Minibinder design against an archaeal GTP-dependent dephospho-CoA kinase

Target sequence: MLILPESLREEVRKPFGALVTREGFQKALQGAARPLITVGDQCAFDIISAGSPPEMLIFDFKIKRVEIHVDMKKALAPHAKNAFVVLSGAGQISDSLVEAVEKMLGEGKGAVFVVGEDDLSSLLVMAKSGRGTLIYGQPDQGAVFVPLGGGEIRKKAQGFLDRMEKA

Starting binder, 80 residues: MKSLGERFLEAFKKAMEEIKQKNKEKLEAYEKMLDFLEFMDDEPITLRSLGLTFEIESPEENEELRKKILEELKKAKEEQ

Co-folded model of the target and the binder:
Amino acid sequence: MLILPESLREEVRKPFGALVTREGFQKALQGAARPLITVGDQCAFDIISAGSPPEMLIFDFKIKRVEIHVDMKKALAPHAKNAFVVLSGAGQISDSLVEAVEKMLGEGKGAVFVVGEDDLSSLLVMAKSGRGTLIYGQPDQGAVFVPLGGGEIRKKAQGFLDRMEKA
Amino acid sequence: MKSLGERFLEAFKKAMEEIKQKNKEKLEAYEKMLDFLEFMDDEPITLRSLGLTFEIESPEENEELRKKILEELKKAKEEQ
């Protein structure tokens, strides 16, 4: 299990790619290379509602640690029929989360439902995926679009993972 | 032979022990699992965790599992 040191929290929260607002969202989505991988409930819901469901999603039924509305749960649930269910806490990456993300990426499709807090899965996706686009929410600011497979993105994300404490 | 609900709860409790830091997190874990299962009750579900697979093939199995999880949630609330 990996634990994020307090000293890294601010660095990890900085966007890893282009921060896109609602006005730019449709254009950014049209330009994003597939597979689409979403982390977070709001961006998954927005992309599904736009008619471009992601091949892979990681979600936990929360936005900013608040339970999402029933309508959003109803929209997300059909995409989780064959989900990995993992437990991971705030500021943590459990071993089961690593295994689930690796398997989903290897299969190229599916879902991971996180019981607990899902605030670090984007690092795993950036470090471990060789292609596609990661889309994750930046609360109150928009969605971040990260082209995957670039050496700099993988090194940066792996660098944060290497600086996490092992428990 | 253990039922689906018993096998799932054993695996789920073991996973919670690995991340157990506060009783609040345990309560939230049970609540999230209930929510997830409630929105999936119309269809078969395959849950995969730590190399284990749990197939919930009917609404009756889903309801049985939710009842067992609700019992565990009530127990955890009483321990606070």
């Amino acid at each position: 299990m990996l634990i994020l040191p307090e000293s890294l929290r601010e660095e990890v929260r900085k966007p890893f790619g282009a921060l896109v607002t609602r006005e730019g969202f449709q254009k950014a989505l049209q330009g994003a290379a597939r597979p689409l991988i979403t982390v977070g409930d709001q961006c998954a819901f927005d992309i599904i509602s736009a008619g471009s469901p992601p091949e892979m999603l990681i979600f936990d039924f929360k936005i900013k640690r608040v339970e999402i509305h029933v309508d959003m749960k109803k929209a997300l649930a059909p995409h989780a029929k064959n989900a990995f269910v993992v437990l991971s806490g705030a500021g943590q990456i459990s071993d089961s989360l690593v295994e689930a993300v690796e398997k989903m990426l290897g299969e190229g499709k599916g879902a991971v439902f996180v019981v607990g807090e899902d605030d670090l899965s984007s690092l795993l996706v950036m470090a471990k995926s060789g292609r596609g686009t990661l889309i994750y929410g930046q609360p109150d600011q928009g969605a971040v679009f990260v082209p995957l497979g670039g050496g700099e993105i993988r090194k940066k994300a792996q660098g944060f993972l290497d600086r996490m404490e092992k428990a | 032979m253990k039922s689906l609900g018993e096998r799932f709860l054993e695996a789920f409790k073991k996973a919670m022990e690995e991340i157990k830091q506060k009783n609040k997190e345990k309560l939230e874990a049970y609540e999230k699992m209930l929510d997830f299962l409630e929105f999936m009750d119309d269809e078969p579900i395959t849950l995969r965790s730590l190399g284990l697979t749990f197939e919930i093939e009917s609404p009756e199995e889903n309801e049985e599992l939710r009842k067992k999880i609700l019992e565990e949630l009530k127990k955890a609330k009483e321990e606070q």

The site centres on a target strand running from N82 to S88. The binder's first strand pairs with it, making backbone hydrogen bonds from T46 and R48 to target K81, A83 and V85. Binder helix 1 rests on target L87 and V115, while helix 2 lies across target D60, F61 and F113 and the stretch from K73 to K81. All structures and binding outcomes here are computed, and none is measured. Mutations are always in the binder, and each variant is built on and compared with the running best, initially the starting design.

Variant 1. F39→D + G51→Y. F39, in helix 2, packs against target V70, K73 and K74, while loop residue G51 only grazes target E99. The predicted effect is strongly negative. The model cannot place the binder reliably, so the new contacts are unknown. Aspartate may be a poor substitute for a nonpolar contact, even beside lysines, or the loop may need glycine's flexibility.

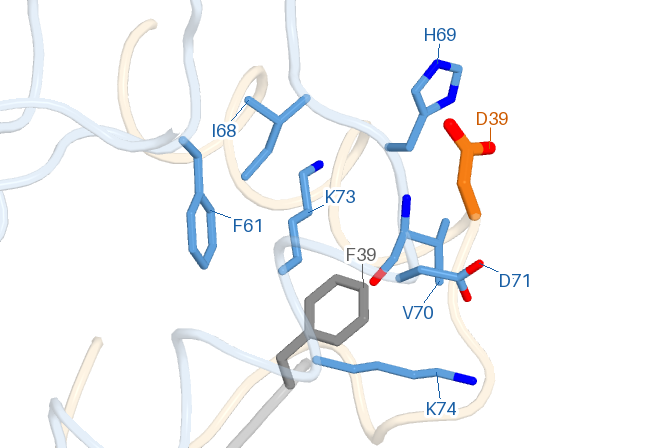
F39→D near target V70, K73 and K74, overlaid on the earlier pose, with the old side chain gray, the new one orange and target residues blue. In every panel, a dashed line is a polar contact in that particular model; some don't hold up in repeat predictions, and the text doesn't count them.

Variant 2. M16→Y + D35→R + F36→K. M16 touches target L87, D35 forms a salt bridge with target K73, and F36 sits among target F61, A80 and F113. This variant is far inferior by the score, and no dependable pose emerges. Plausibly, lysine is unwelcome in the hydrophobic patch and arginine repels target K73, but the three mutations cannot be separated.

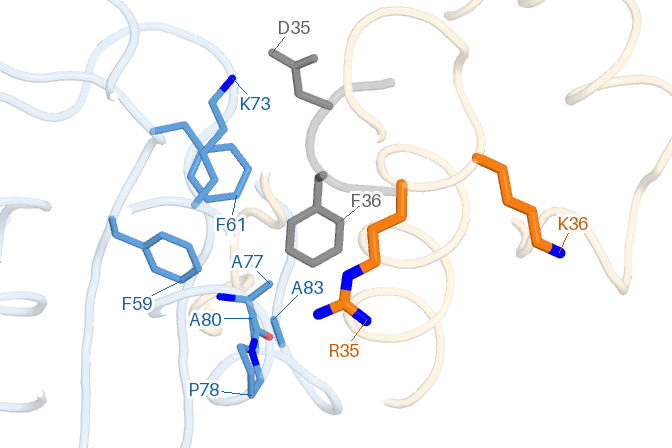
F36→K and D35→R overlaid on the earlier pose, near target F59, F61, K73 and A80.

Variant 3. E28→Q + R48→S. E28 lies near the like-charged target E117. R48 bonds to the backbone of target N82, A83 and V85, packs on F84 and forms a salt bridge with E107. The predicted effect is about neutral, and the running best stays. Q28 has no lasting contact, and S48 keeps only the backbone bond to target V85. Either arginine's extra contacts are worth little, or relieving the repulsion at 28 offsets their loss.

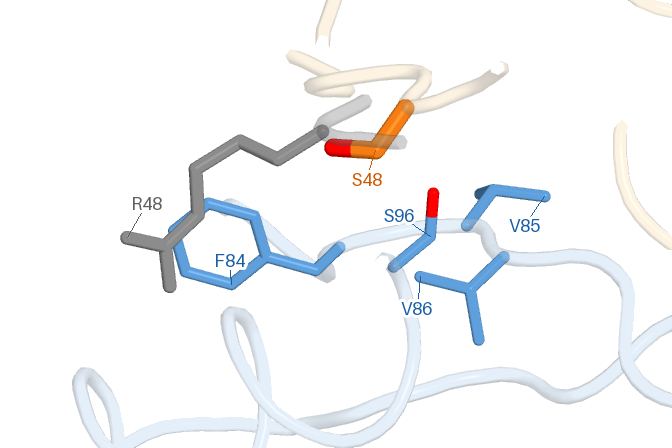
R48→S beside target F84 and V85, with the old binder overlaid on the new pose.

Variant 4. L47→P + L50→Y. L47, in the binder's strand, packs on target V85, and loop residue L50 only brushes target S96. The modelled interface deteriorates sharply, leaving no trustworthy pose. Proline lacks an amide hydrogen and restricts the backbone, so it probably distorts the pairing strand, although tyrosine may contribute.

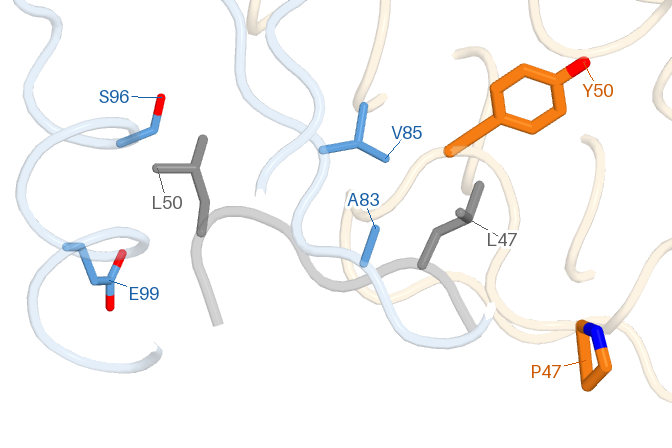
L47→P and L50→Y overlaid on the earlier pose, near target A83, V85, S96 and E99.

Variant 5. T46→V + L47→A. T46 makes backbone bonds to target K81 and A83 and packs on N82, while L47 contacts target V85. The result is inferior by the score. Both new side chains keep their packing partners, but the backbone bonds at 46 disappear, as does the one from R48 to target A83. Side-chain changes thus seem able to loosen the strand pairing.

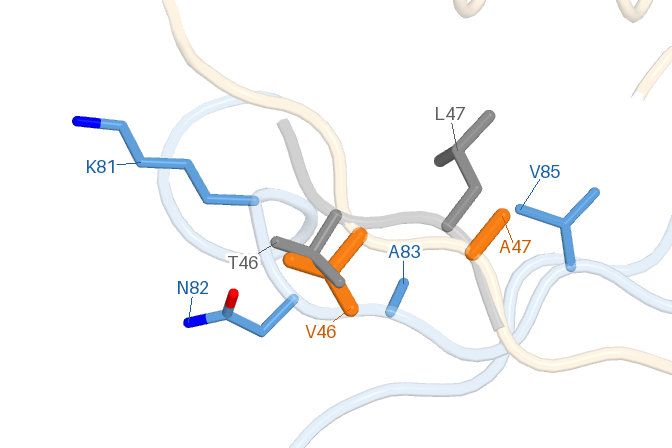
T46→V and L47→A beside target K81, N82, A83 and V85.

Variant 6. F36→Q + F39→V. The first ring packs on target F61, A80 and F113, the second on target V70, K73 and K74. The predicted effect is heavily negative, and the binder's placement becomes uncertain. A polar glutamine in the hydrophobic patch is a likely cause, though both rings are removed at once.

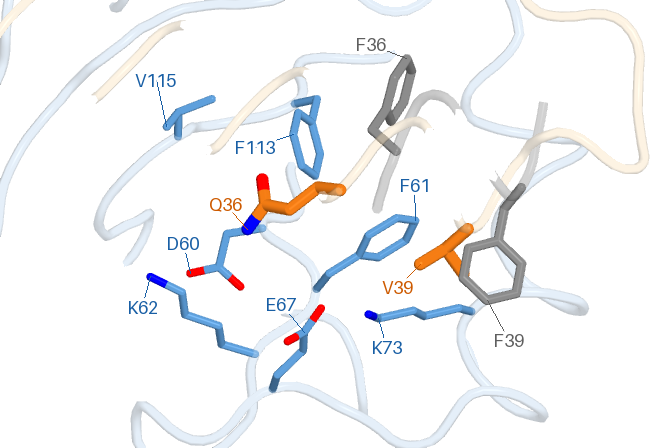
F36→Q and F39→V, with target F61, K73 and F113 among the residues drawn.

Variant 7. M40→H + R48→H. M40 packs on target A77 and K81, and R48 pairs with the target strand while reaching F84 and E107. The modelled interface improves greatly, and this becomes the running best. H40 keeps methionine's packing and adds a hydrogen bond to the backbone of target A77. H48 retains the strand pairing and F84 contact and bonds to target N82, without the salt bridge. The new bond at 40 may explain the gain, which comes despite F36 losing touch with target F61.

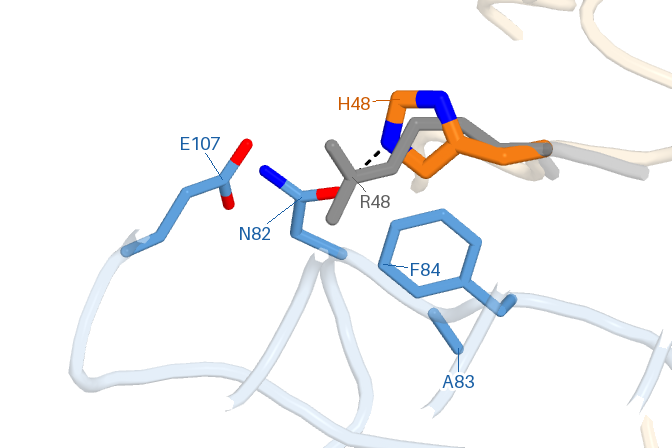
R48→H beside target N82, A83, F84 and E107.

Variant 8. T46→L + S49→P. T46 holds backbone bonds to target K81 and A83, whereas S49 now makes only marginal contact with target V85. By the score, this variant is greatly inferior. L46 merely skims the target strand, P49 adds nothing, and H48 loses its bonds to target N82 and A83. The pairing appears to come apart, perhaps because of proline's constrained backbone or leucine's weaker preference for strands.

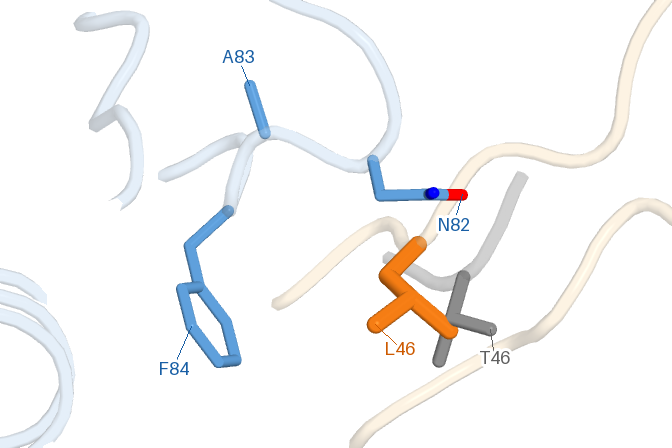
T46→L beside target N82, A83 and F84, with the old binder overlaid on the new pose.

Variant 9. I19→M + K32→Q. I19, in helix 1, touches target L87. K32 bonds to the backbone of target D60 and G116 but lies near the positive target K62. The predicted effect is positive, and both mutations are carried forward. M19 reaches target M1, S88 and S94 as well as L87. Q32 keeps both bonds, adds one to the backbone of target V114 and removes the charge conflict. Broader packing and a neutral amide could each help.

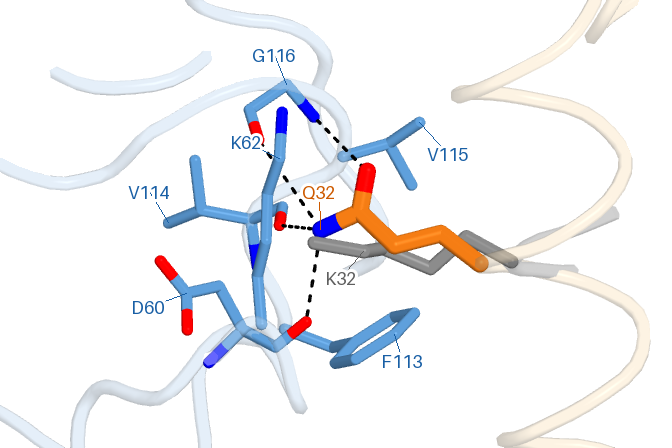
K32→Q among target D60, K62, V114, V115 and G116.

Variant 10. A15→S + E25→Q + F39→V. A15 touches target L87, E25 has no persistent partner, and F39 packs on target F61, V70, K73 and K74. This variant is superior by the score and becomes the running best. S15 still touches target L87, Q25 remains free, and V39 trades target V70 for A77. F36 and H40 gain target A83 and A80 respectively, so the smaller valine may let helix 2 settle closer. Its acceptance here points to F36→Q as the main problem in variant 6.

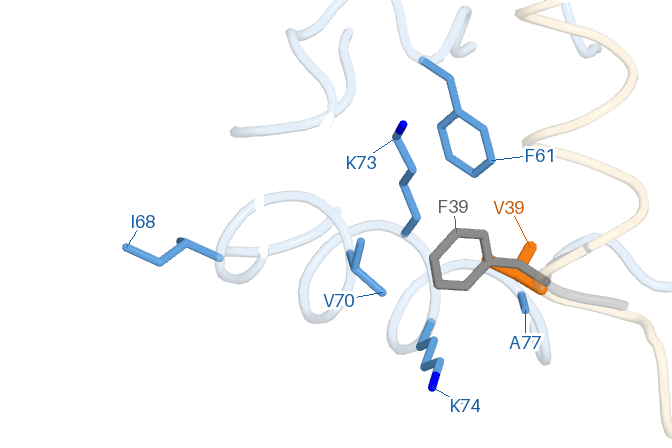
F39→V near target F61, V70, K73, K74 and A77.

Variant 11. A29→V + D35→P. A29 scarcely reaches target V115, and D35 forms a salt bridge with target K73. The modelled interface deteriorates badly. V29 does pack on target V115, but P35 loses the salt bridge, S15 leaves target L87, and M19 leaves target M1 and S94. Proline probably disturbs helix 2, though the bulkier valine could also displace the binder.

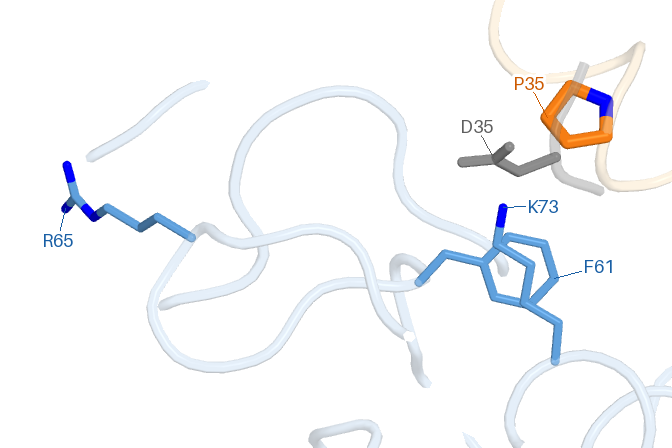
D35→P near target F61, R65 and K73.

Variant 12. M19→L + L47→Y. M19 packs on target M1, L87 and S94, and L47 on target V85. A large negative effect is predicted. L19 keeps the same partners, while Y47 extends to target L87. T46 exchanges its backbone bond with target K81 for one with V85, and I45 leaves target K81. This suggests that the large ring shifts the strand pairing.

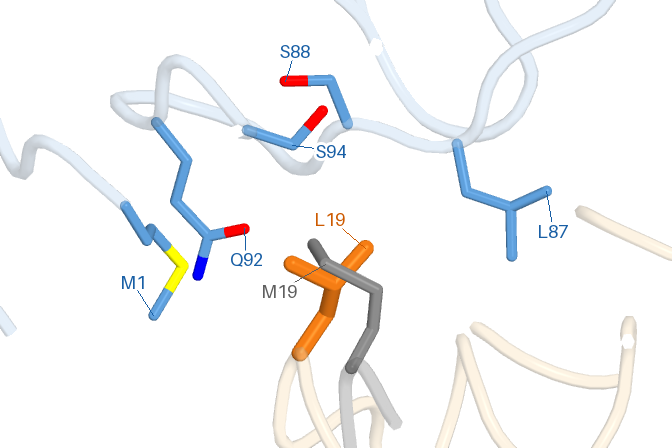
M19→L among target M1, L87, S88 and S94.

Variant 13. M33→F + T46→I. M33 lightly touches target V85 and F113, and T46 pairs with target K81 and A83. The score places this variant as inferior. F33 packs on target V85 and I46 keeps threonine's contacts, but M19 loses target M1 and S94. The ring may push helix 1 aside, although contacts are also gained elsewhere and the cause is unclear.

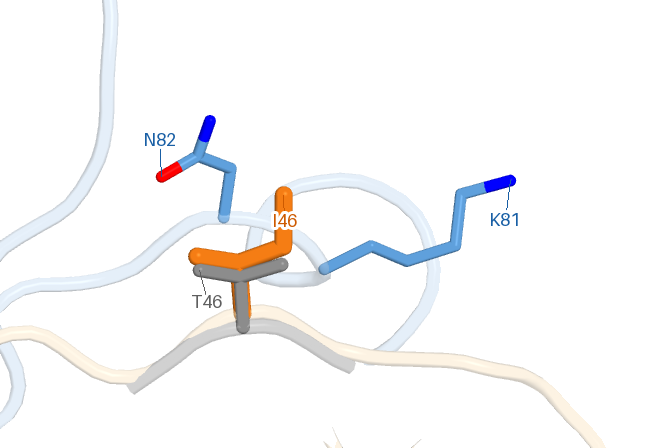
T46→I beside target K81 and N82.

Variant 14. S49→M + L50→R. S49 hardly touches target V85, and L50 has no steady partner. The modelled interface improves, giving a new running best. M49 packs on target V85 and F36 regains target A80, while R50 makes no stable contact. Covering the valine with a longer nonpolar side chain is the likeliest reason, though an indirect effect of arginine is possible.

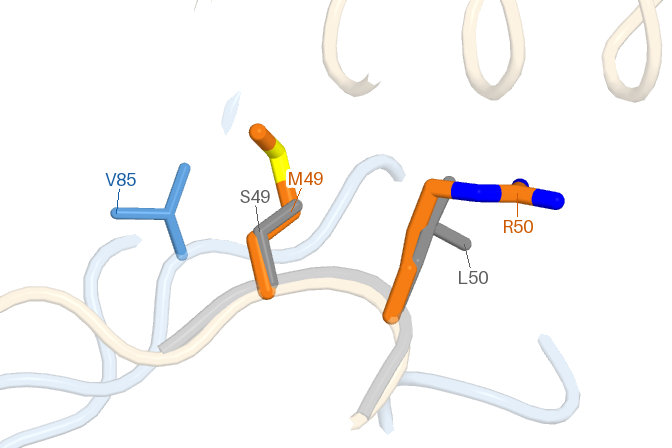
S49→M and L50→R, shown with target V85.

Variant 15. H48→R + S58→T. H48 bonds to target N82, A83 and V85 and packs on F84, while S58 has no regular target contact. The score is essentially unchanged, and the running best stays. R48 keeps those contacts and restores the salt bridge with target E107, and T58 stays free. That bridge seems to add little, and the result suggests that M40→H supplies most of the gain in variant 7.

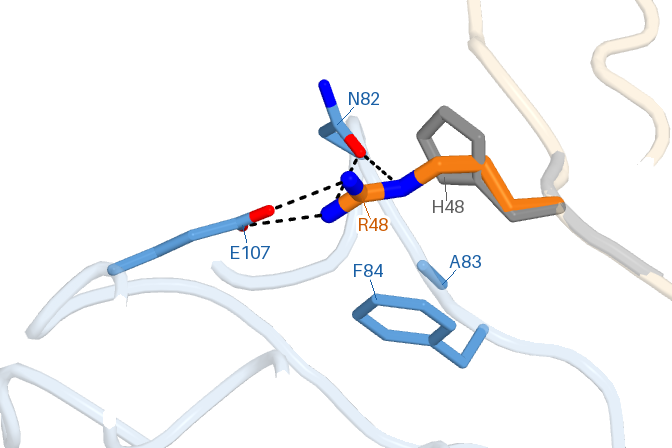
H48→R beside target N82, A83, F84 and E107.

Variant 16. F12→Y + F36→L + V39→L. F12 packs on target L87 and V115, F36 on target F59, F61, A80 and F113, and V39 on target F61, K73 and A77. The predicted effect is strongly negative. Y12 keeps its partners and L39 adds target K74, but L36 no longer reaches target F59 or A80. Leucine probably underfills the patch, though the other mutations may share the cost.

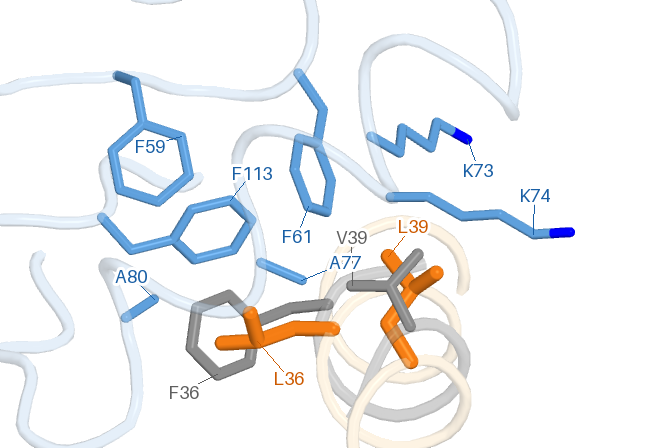
F36→L and V39→L among target F59, F61, K73, A77, A80 and F113.

The overall best is variant 14, which is far superior to the start by the score and has a confidently predicted interface. It carries A15→S + I19→M + E25→Q + K32→Q + F39→V + M40→H + R48→H + S49→M + L50→R.

Final sequence: MKSLGERFLEAFKKSMEEMKQKNKQKLEAYEQMLDFLEVHDDEPITLHMRGLTFEIESPEENEELRKKILEELKKAKEEQ

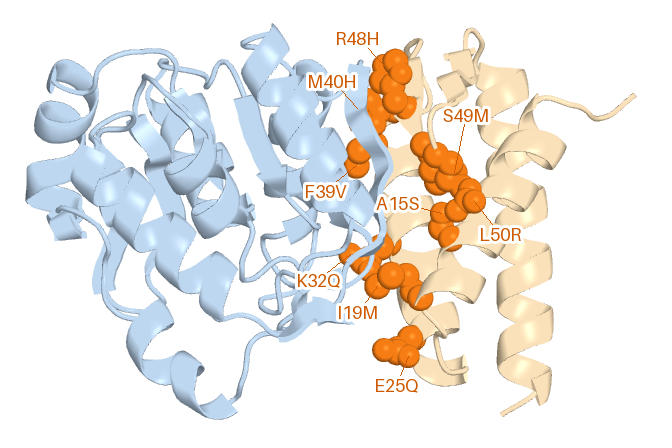
The final complex, with the target pale blue, the binder pale orange and side chains that differ from the start as orange spheres.

For this target, the predictions favor an undistorted binder strand paired with target K81, A83 and V85, with threonine at 46, histidine or arginine at 48, and leucine at 47 and methionine at 49 covering target V85. In helix 2 they favor phenylalanine at 36 against target F59, F61, A80 and F113, flanked by a neutral amide at 32 for the target backbone, an acid at 35 for target K73, a compact nonpolar residue at 39, and histidine at 40 for the backbone of target A77. Helix 1 covers target L87 with F12, M16 and a long, flexible M19.

The predictions disfavor proline in the strand or helix 2, any tested replacement of F36 or T46, aspartate at 39, and aromatic rings at 33 or 47. Every variant combines mutations, so these preferences for single positions remain inferences.